# A minibinder against an EthD domain-containing protein

The target was an EthD domain-containing protein from Winogradskyella.

Target sequence: MFKISVLYNNPENPSAFDAYYKEKHMPLVNQIEGLLNFELTRISSGPGGSPTDYYLLAELYFRDEEQMHESMGSPEGQATVDDLANFASAGVQIMVGKTVEW

Starting binder: QSSKIRILIAIYAAKERIKQMKKEKKKLRRLLEQGGSEEVKEELEEVEQKLKIMMAILEFWIVFFSYESQ

Co-folded model of the target and the binder:
Amino acid sequence: MFKISVLYNNPENPSAFDAYYKEKHMPLVNQIEGLLNFELTRISSGPGGSPTDYYLLAELYFRDEEQMHESMGSPEGQATVDDLANFASAGVQIMVGKTVEW
Amino acid sequence: QSSKIRILIAIYAAKERIKQMKKEKKKLRRLLEQGGSEEVKEELEEVEQKLKIMMAILEFWIVFFSYESQ
């Protein structure tokens, strides 16, 4: 499987970030065709309960590289990526990877 | 249309948005230097934050475009 990981920094206003994500961003994500799975993880701490710079991890799963390119290259995929500028102002990292089975 | 062409369009669209935001940033900096208000200062900070995200979006599409050639 192929995966896009989106790692968000702690926002200045967590309540506003969550509201926008739920009400505006999720509807865009839900329109992307070919998405096998979508996981959201709230990040609460680093090792041993230490502070972390990160707030949320979104993970988008695809069958293969071709499906990932078709899905994200679509108008719906592009709209989802473009929307990051509207709420992720504290910072975001976007990574592409392939799941491995060792 | 192939997914590669759509990704190239996304790259060009992101570059154009960055260009426009850099122009707005420059304009706001000049206004602030000329005795700008708190509103101008807040607008400049907002544009700077959005510019960082738009640059991350551009980097994503460039890497994404190159991934298939490996």
């Amino acid at each position: 499987m192929f995966k896009i990981s989106v790692l968000y920094n702690n926002p200045e206003n967590p309540s506003a970030f969550d509201a926008y994500y739920k009400e505006k961003h999720m509807p865009l994500v839900n329109q992307i065709e070919g998405l096998l799975n979508f996981e959201l993880t709230r990040i609460s701490s680093g090792p041993g309960g230490s502070p972390t710079d990160y707030y949320l991890l979104a993970e988008l799963y695809f069958r293969d590289e071709e499906q990932m390119h078709e899905s994200m290259g679509s108008p719906e995929g592009q709209a989802t990526v473009d929307d990051l500028a509207n709420f992720a102002s504290a910072g975001v990292q976007i990574m592409v990877g392939k799941t491995v089975e060792w | 249309q192939s997914s590669k062409i759509r990704i190239l369009i996304a790259i060009y669209a992101a570059k154009e948005r960055i260009k426009q935001m850099k122009k707005e940033k420059k304009k706001l900096r000049r206004l602030l230097e000329q005795g700008g208000s708190e509103e101008v200062k807040e607008e400049l900070e907002e544009v700077e934050q959005k510019l960082k995200i738009m640059m991350a979006i551009l980097e994503f599409w460039i890497v994404f475009f190159s991934y298939e050639s490996q």

All structures and binding outcomes described here were computed, not measured.

## The binder's second helix and the patch around target H69

The first mutant changed the binder from F to Y at position 64 and E to L at position 68. F64 had rested against target M68, H69, M72 and V96, while E68 hydrogen-bonded to target H69. Adding these mutations was predicted to weaken binding. The mutant could not be placed reliably on the target. A hydroxyl may be unwelcome in that largely greasy patch, but the two effects could not be separated.

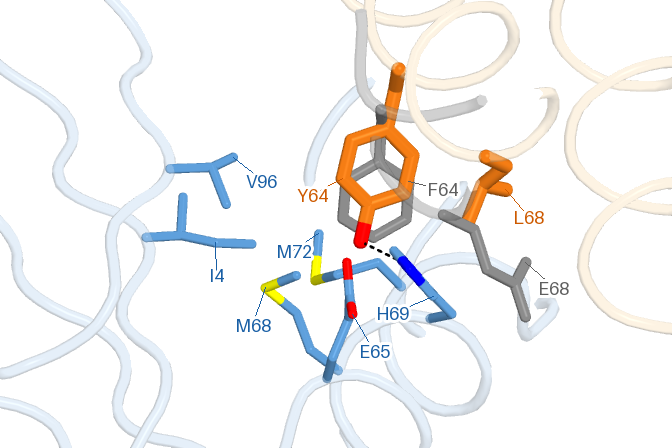
F to Y at position 64 and E to L at position 68 near target M68, H69, M72 and V96, with old side chains gray, new ones orange and target residues blue. Only one of the repeated predictions is pictured each time, with dashes for its possible hydrogen bonds; the text counts only contacts that most of the models share.

Next came W to Y at position 61 and F to S at position 64. W61 had lain against target M72, Q78 and V81, beside the patch covered by F64. The modelled complex was likely looser than with the starting design, and its arrangement was uncertain. Serine could hardly fill the space of a phenyl ring, which may explain the loss.

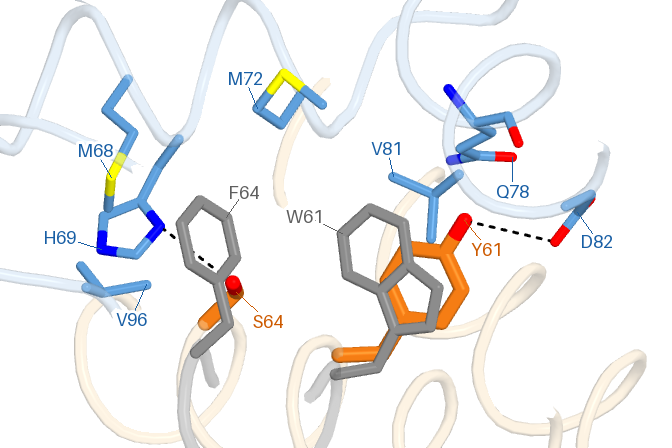
W to Y at position 61 and F to S at position 64, with target M68, H69, M72, Q78 and V81.

Another mutant combined F to A at position 60 with E to R at position 68, replacing a ring that touched target I4, V81 and I94 and the partner of target H69. After these mutations, predicted affinity was about the same, and the starting design stayed. A60 reached only target I94, and R68 found no lasting partner. Binder F64 picked up target I4 and binder V63 met target V96, so neighbours may have compensated.

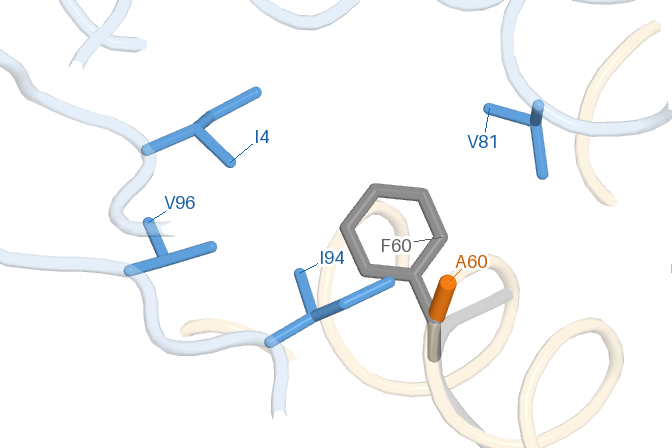
F to A at position 60, with target I4, V81, I94 and V96.

## The first helix and the target surface from G73 to S89

R to L at position 6 was paired with Y to I at position 67. R6 had touched target G73 and made a backbone hydrogen bond with target Q78, while Y67 lay against target F2 and E65. Adding the pair was expected to make little difference to binding, and it was not kept. L6 retained both interactions, suggesting that neither needed arginine's charge. I67 lost hold of the target at no evident cost.

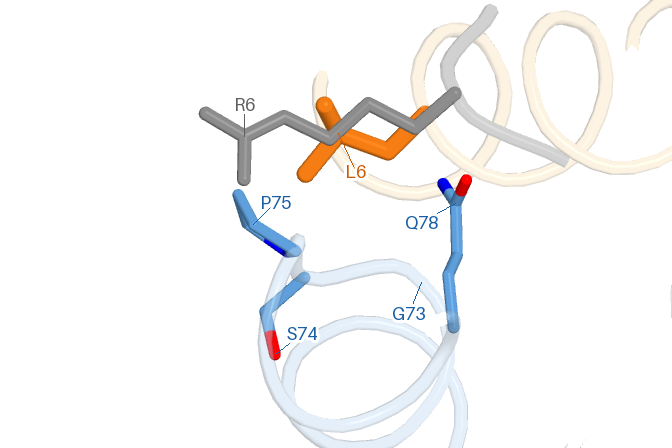
R to L at position 6, with target G73, S74, P75 and Q78.

The same two residues, with the same contacts at stake, were then changed by R to M at position 6 and Y to F at position 67. The computed complex was likely no different in strength, so the starting design remained. M6 preserved the old interactions and added target S74, while F67 only grazed target E65. Both sites appeared tolerant of these nonpolar replacements.

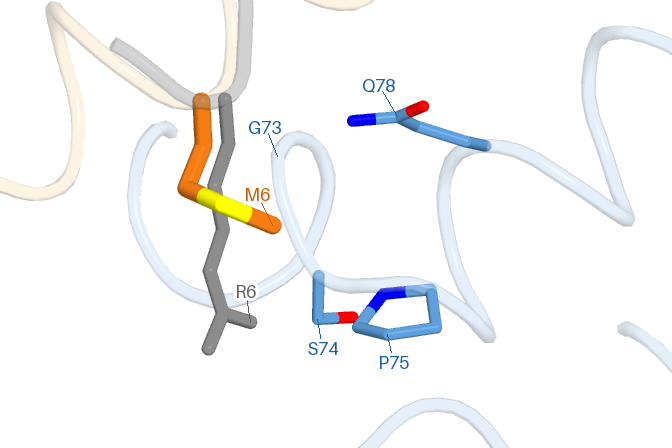
R to M at position 6, with target G73, S74, P75 and Q78.

R to Y at position 6, again beside target G73 and Q78, came with I to F at position 57, where isoleucine had sat against target V81 and D82. After these mutations, predicted affinity was lower. No dependable model of the complex emerged. Either rigid ring might have been too bulky for its site.

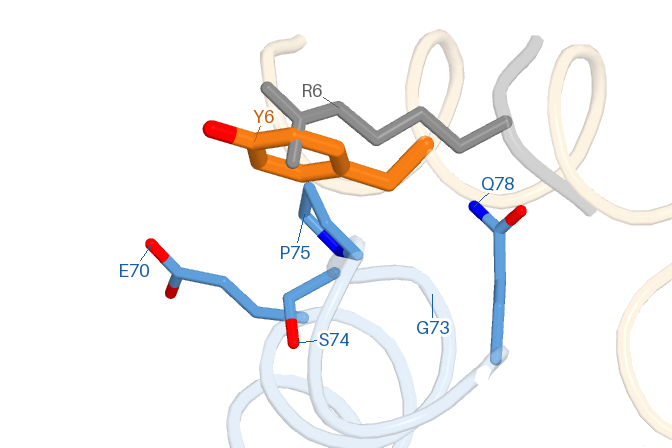
R to Y at position 6, with target G73, S74, P75 and Q78.

The following mutant carried R to K at position 17 and I to D at position 53. R17 had formed a salt bridge with target D82, and I53 had nestled among target L84, A85, A88, S89 and G91. Adding these was predicted to weaken binding, and the binder's placement became unclear. Burying a carboxylate on that mostly nonpolar surface would probably be costly, though lysine's shorter reach may also have mattered.

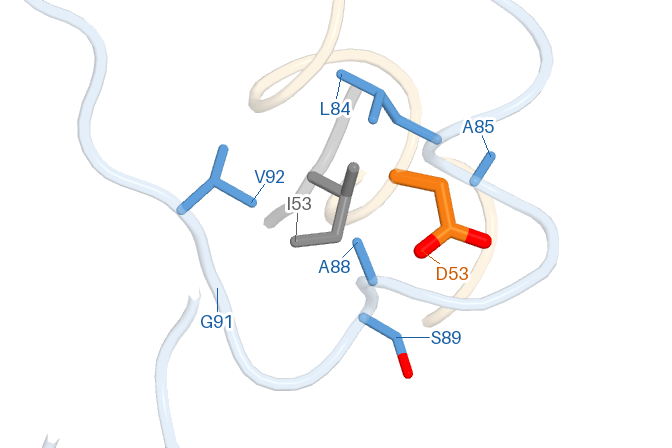
I to D at position 53, with target L84, A85, A88, S89 and V92.

A to R at position 13 was then combined with E to L at position 68. A13 had made no consistent contact, while E68 hydrogen-bonded to target H69. The modelled complex was likely far tighter, and this became the best design so far. R13 hydrogen-bonded to target Q78 and formed a salt bridge with target D82. L68 still leaned on target H69, although binder Y67 lost its contacts. The new polar links were a plausible source of the gain, but neither mutation was tested alone. Leucine's acceptance here also cast suspicion on Y64 in the first mutant.

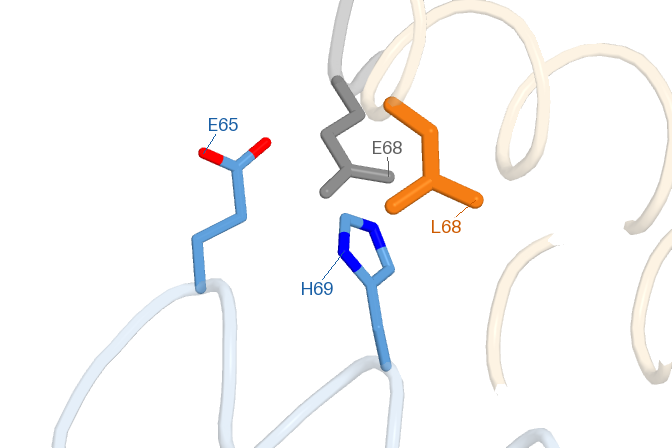
E to L at position 68, with target E65 and H69.

## The middle of the interface and the target's S89 edge

On this new background came R to S at position 17 and F to Q at position 64. R17 had paired with target D82, and F64 had covered target M68, H69, M72 and V96. After these mutations, predicted affinity was much lower. S17 no longer engaged the target, and Q64 held only target H69, now with a hydrogen bond. That bond was probably poor compensation for a lost salt bridge and lost hydrophobic cover.

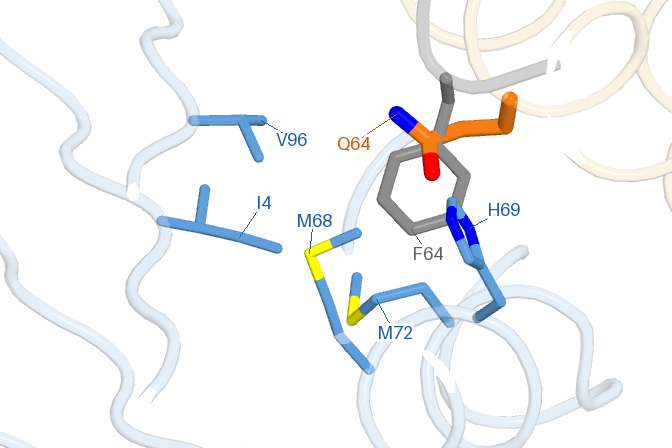
F to Q at position 64, with target M68, H69, M72 and V96.

The next mutant had I to Y at position 57 and W to H at position 61. Both old residues had touched target V81, with I57 also meeting target D82 and W61 meeting target M72 and Q78. Adding these was predicted to weaken binding greatly, and no trustworthy binding geometry was found. As with phenylalanine earlier, a ring at position 57 may have crowded the site, though the smaller, more polar histidine could share the blame.

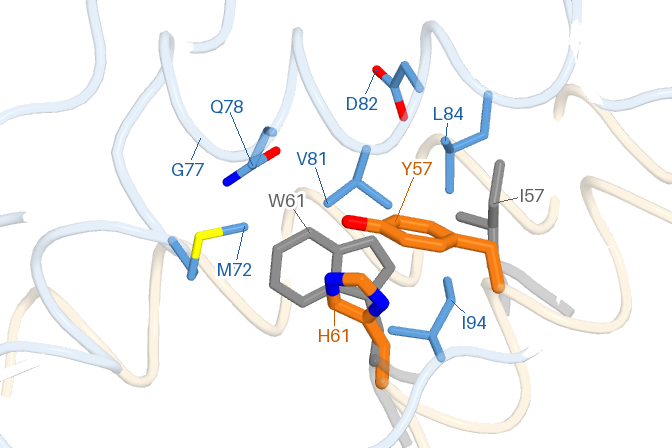
I to Y at position 57 and W to H at position 61, laid onto the earlier design's pose, with target M72, Q78, V81 and D82.

Q to G at position 49 accompanied I to V at position 53. Q49 had only brushed target E12 and S89, whereas I53 contacted target L84, A85, A88, S89, G91 and V92. The computed complex was likely tighter than with the best design so far, and both mutations were carried forward. G49 just skimmed target S89, and V53 kept target L84, A85, S89 and V92. Smaller side chains may have let the helix settle more comfortably, but the contacts did not explain the gain.

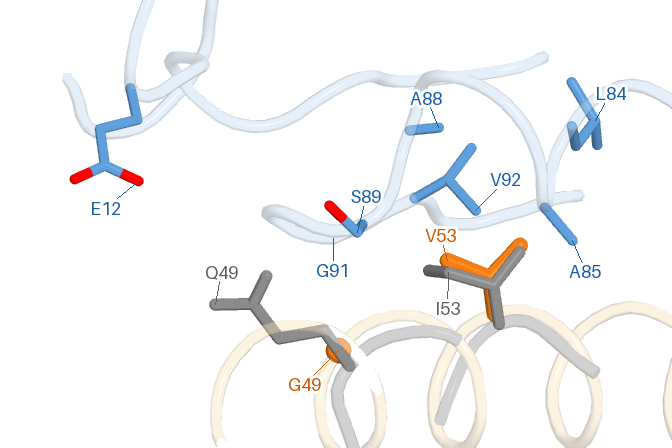
I to V at position 53 and Q to G at position 49, with target L84, A85, S89 and V92.

Then came R to M at position 13 and M to D at position 54. R13 had bonded to target Q78 and D82, and M54 had rested on target A85. After these mutations, predicted affinity fell sharply. M13 had no stable contact, D54 scarcely reached target A85, and binder R17 lost a hydrogen bond to the target D82 backbone. Removing a positive charge and adding a negative one near that aspartate probably both hurt.

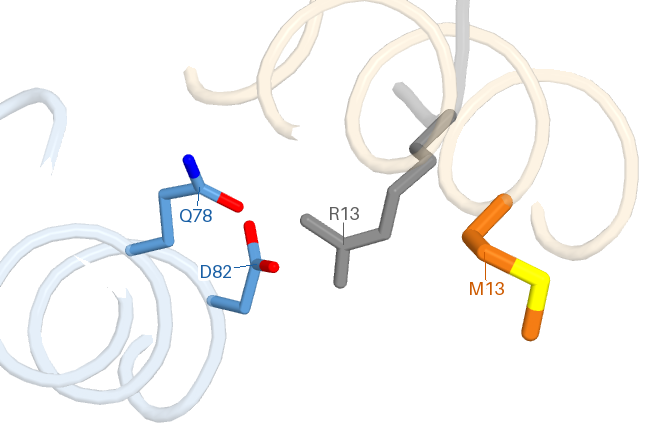
R to M at position 13, with target Q78 and D82.

## The two helices along target E65 to A85

I to Y at position 7 was tried with Y to R at position 67. I7 had lacked a regular partner, while Y67 now touched target E65 and V96. Adding these was predicted to tighten binding, and the mutant became the best design so far. Y7 lay against target H69 and G73, hydrogen-bonding to both the side chain and backbone of H69, and R67 formed a salt bridge with target E65. Either could have helped: tyrosine spanned a gap, and arginine supplied a complementary charge that isoleucine and phenylalanine had not.

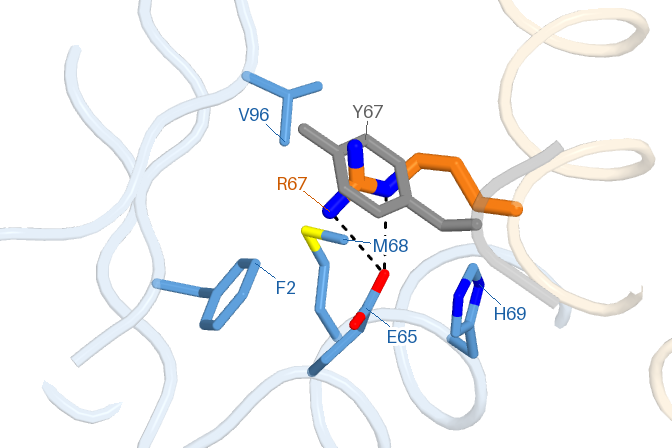
Y to R at position 67, with target E65, H69 and V96.

The next pair was S to I at position 3 and W to Y at position 61. S3 had only glanced off target E70, and W61 had lain against target M72, Q78 and V81. The modelled complex was likely tighter again, and both mutations were kept. I3 settled on target H69 and G73. Y61 retained target Q78 and V81 while hydrogen-bonding to the Q78 backbone and to D82, and binder F60 took up target M72. Added nonpolar contact and a well-placed hydroxyl may both have contributed. Tyrosine's earlier poor showing at position 61 therefore probably reflected the accompanying S64.

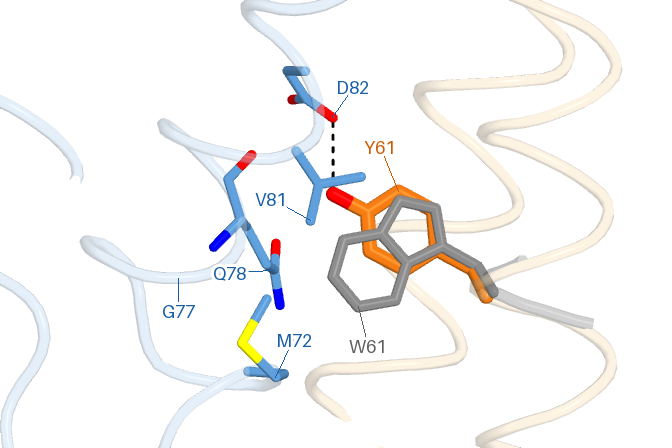
W to Y at position 61, with target M72, Q78, V81 and D82.

A to S at position 10 came with R to L at position 17. A10 had touched target Q78, and R17 had hydrogen-bonded to the target D82 backbone. After these mutations, predicted affinity was far lower. S10 gained a hydrogen bond to target Q78, but L17 fell out of contact and binder Y7 lost its bonds to the target backbone. Losing the arginine was a plausible cause, although serine may have disturbed the close fit of the first helix.

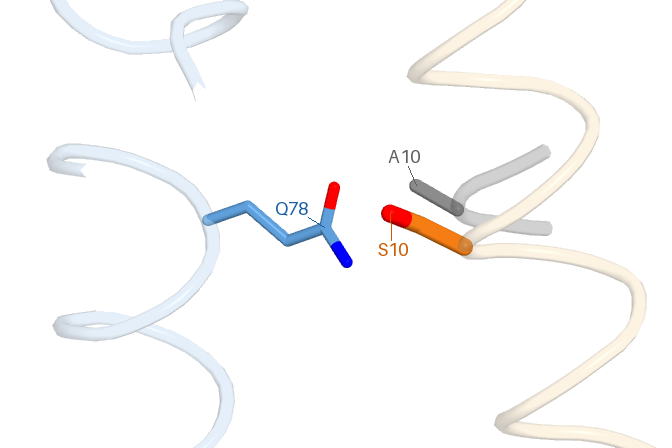
A to S at position 10, with target Q78.

R to W at position 17 was combined with G to H at position 49, replacing the hydrogen-bond donor to target D82 and a glycine that hardly touched target S89. Adding these was predicted to weaken binding. W17 lay on target A85 and H49 on target S89, but the bond to D82 disappeared, as did one from binder E46 to target S89. The extra bulk apparently did not repay those polar links.

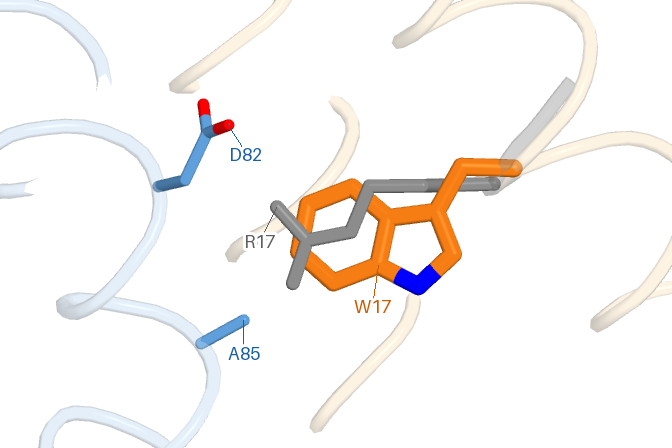
R to W at position 17, with target D82 and A85.

## What this target wants

The best design overall carried I3, Y7, R13, G49, V53, Y61, R67 and L68. It had a confidently modelled interface and was predicted to bind far more tightly than the starting binder.

Final binder: QSIKIRYLIAIYRAKERIKQMKKEKKKLRRLLEQGGSEEVKEELEEVEGKLKVMMAILEFYIVFFSRLSQ

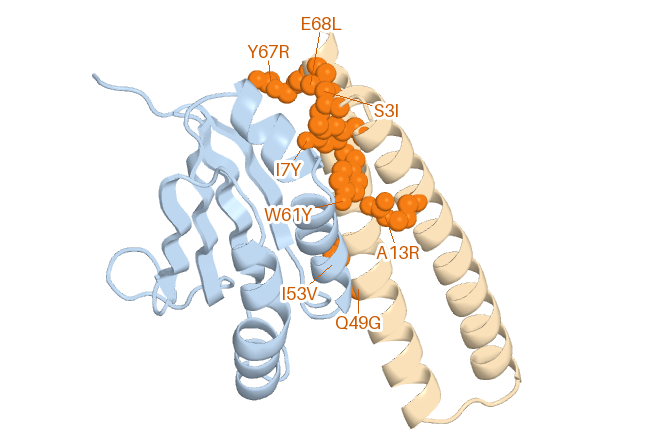
The whole final complex, with the target pale blue, the binder pale orange and side chains that differ from the start as orange spheres.

The predictions favored a hydrophobic stripe on the binder's second helix: phenylalanine at position 64 over target M68, H69, M72 and V96, isoleucine at 57 against target V81, and compact nonpolar residues at 53 and 54 near target A85. Binder F60 joined this stripe but seemed more dispensable.

Around it, they favored arginines at binder positions 13 and 17 facing target D82, and another at 67 facing target E65. Tyrosines at 7 and 61 combined surface contact with hydrogen bonds to the target backbone, while I3 and L68 rested on target H69. Position 6 accepted leucine or methionine.

The models argued against polar replacements at binder position 64, rings at 57, aspartate at 53 or 54, and giving up the arginine at 13 or 17. Because mutations always came in pairs, each of these preferences remained an inference.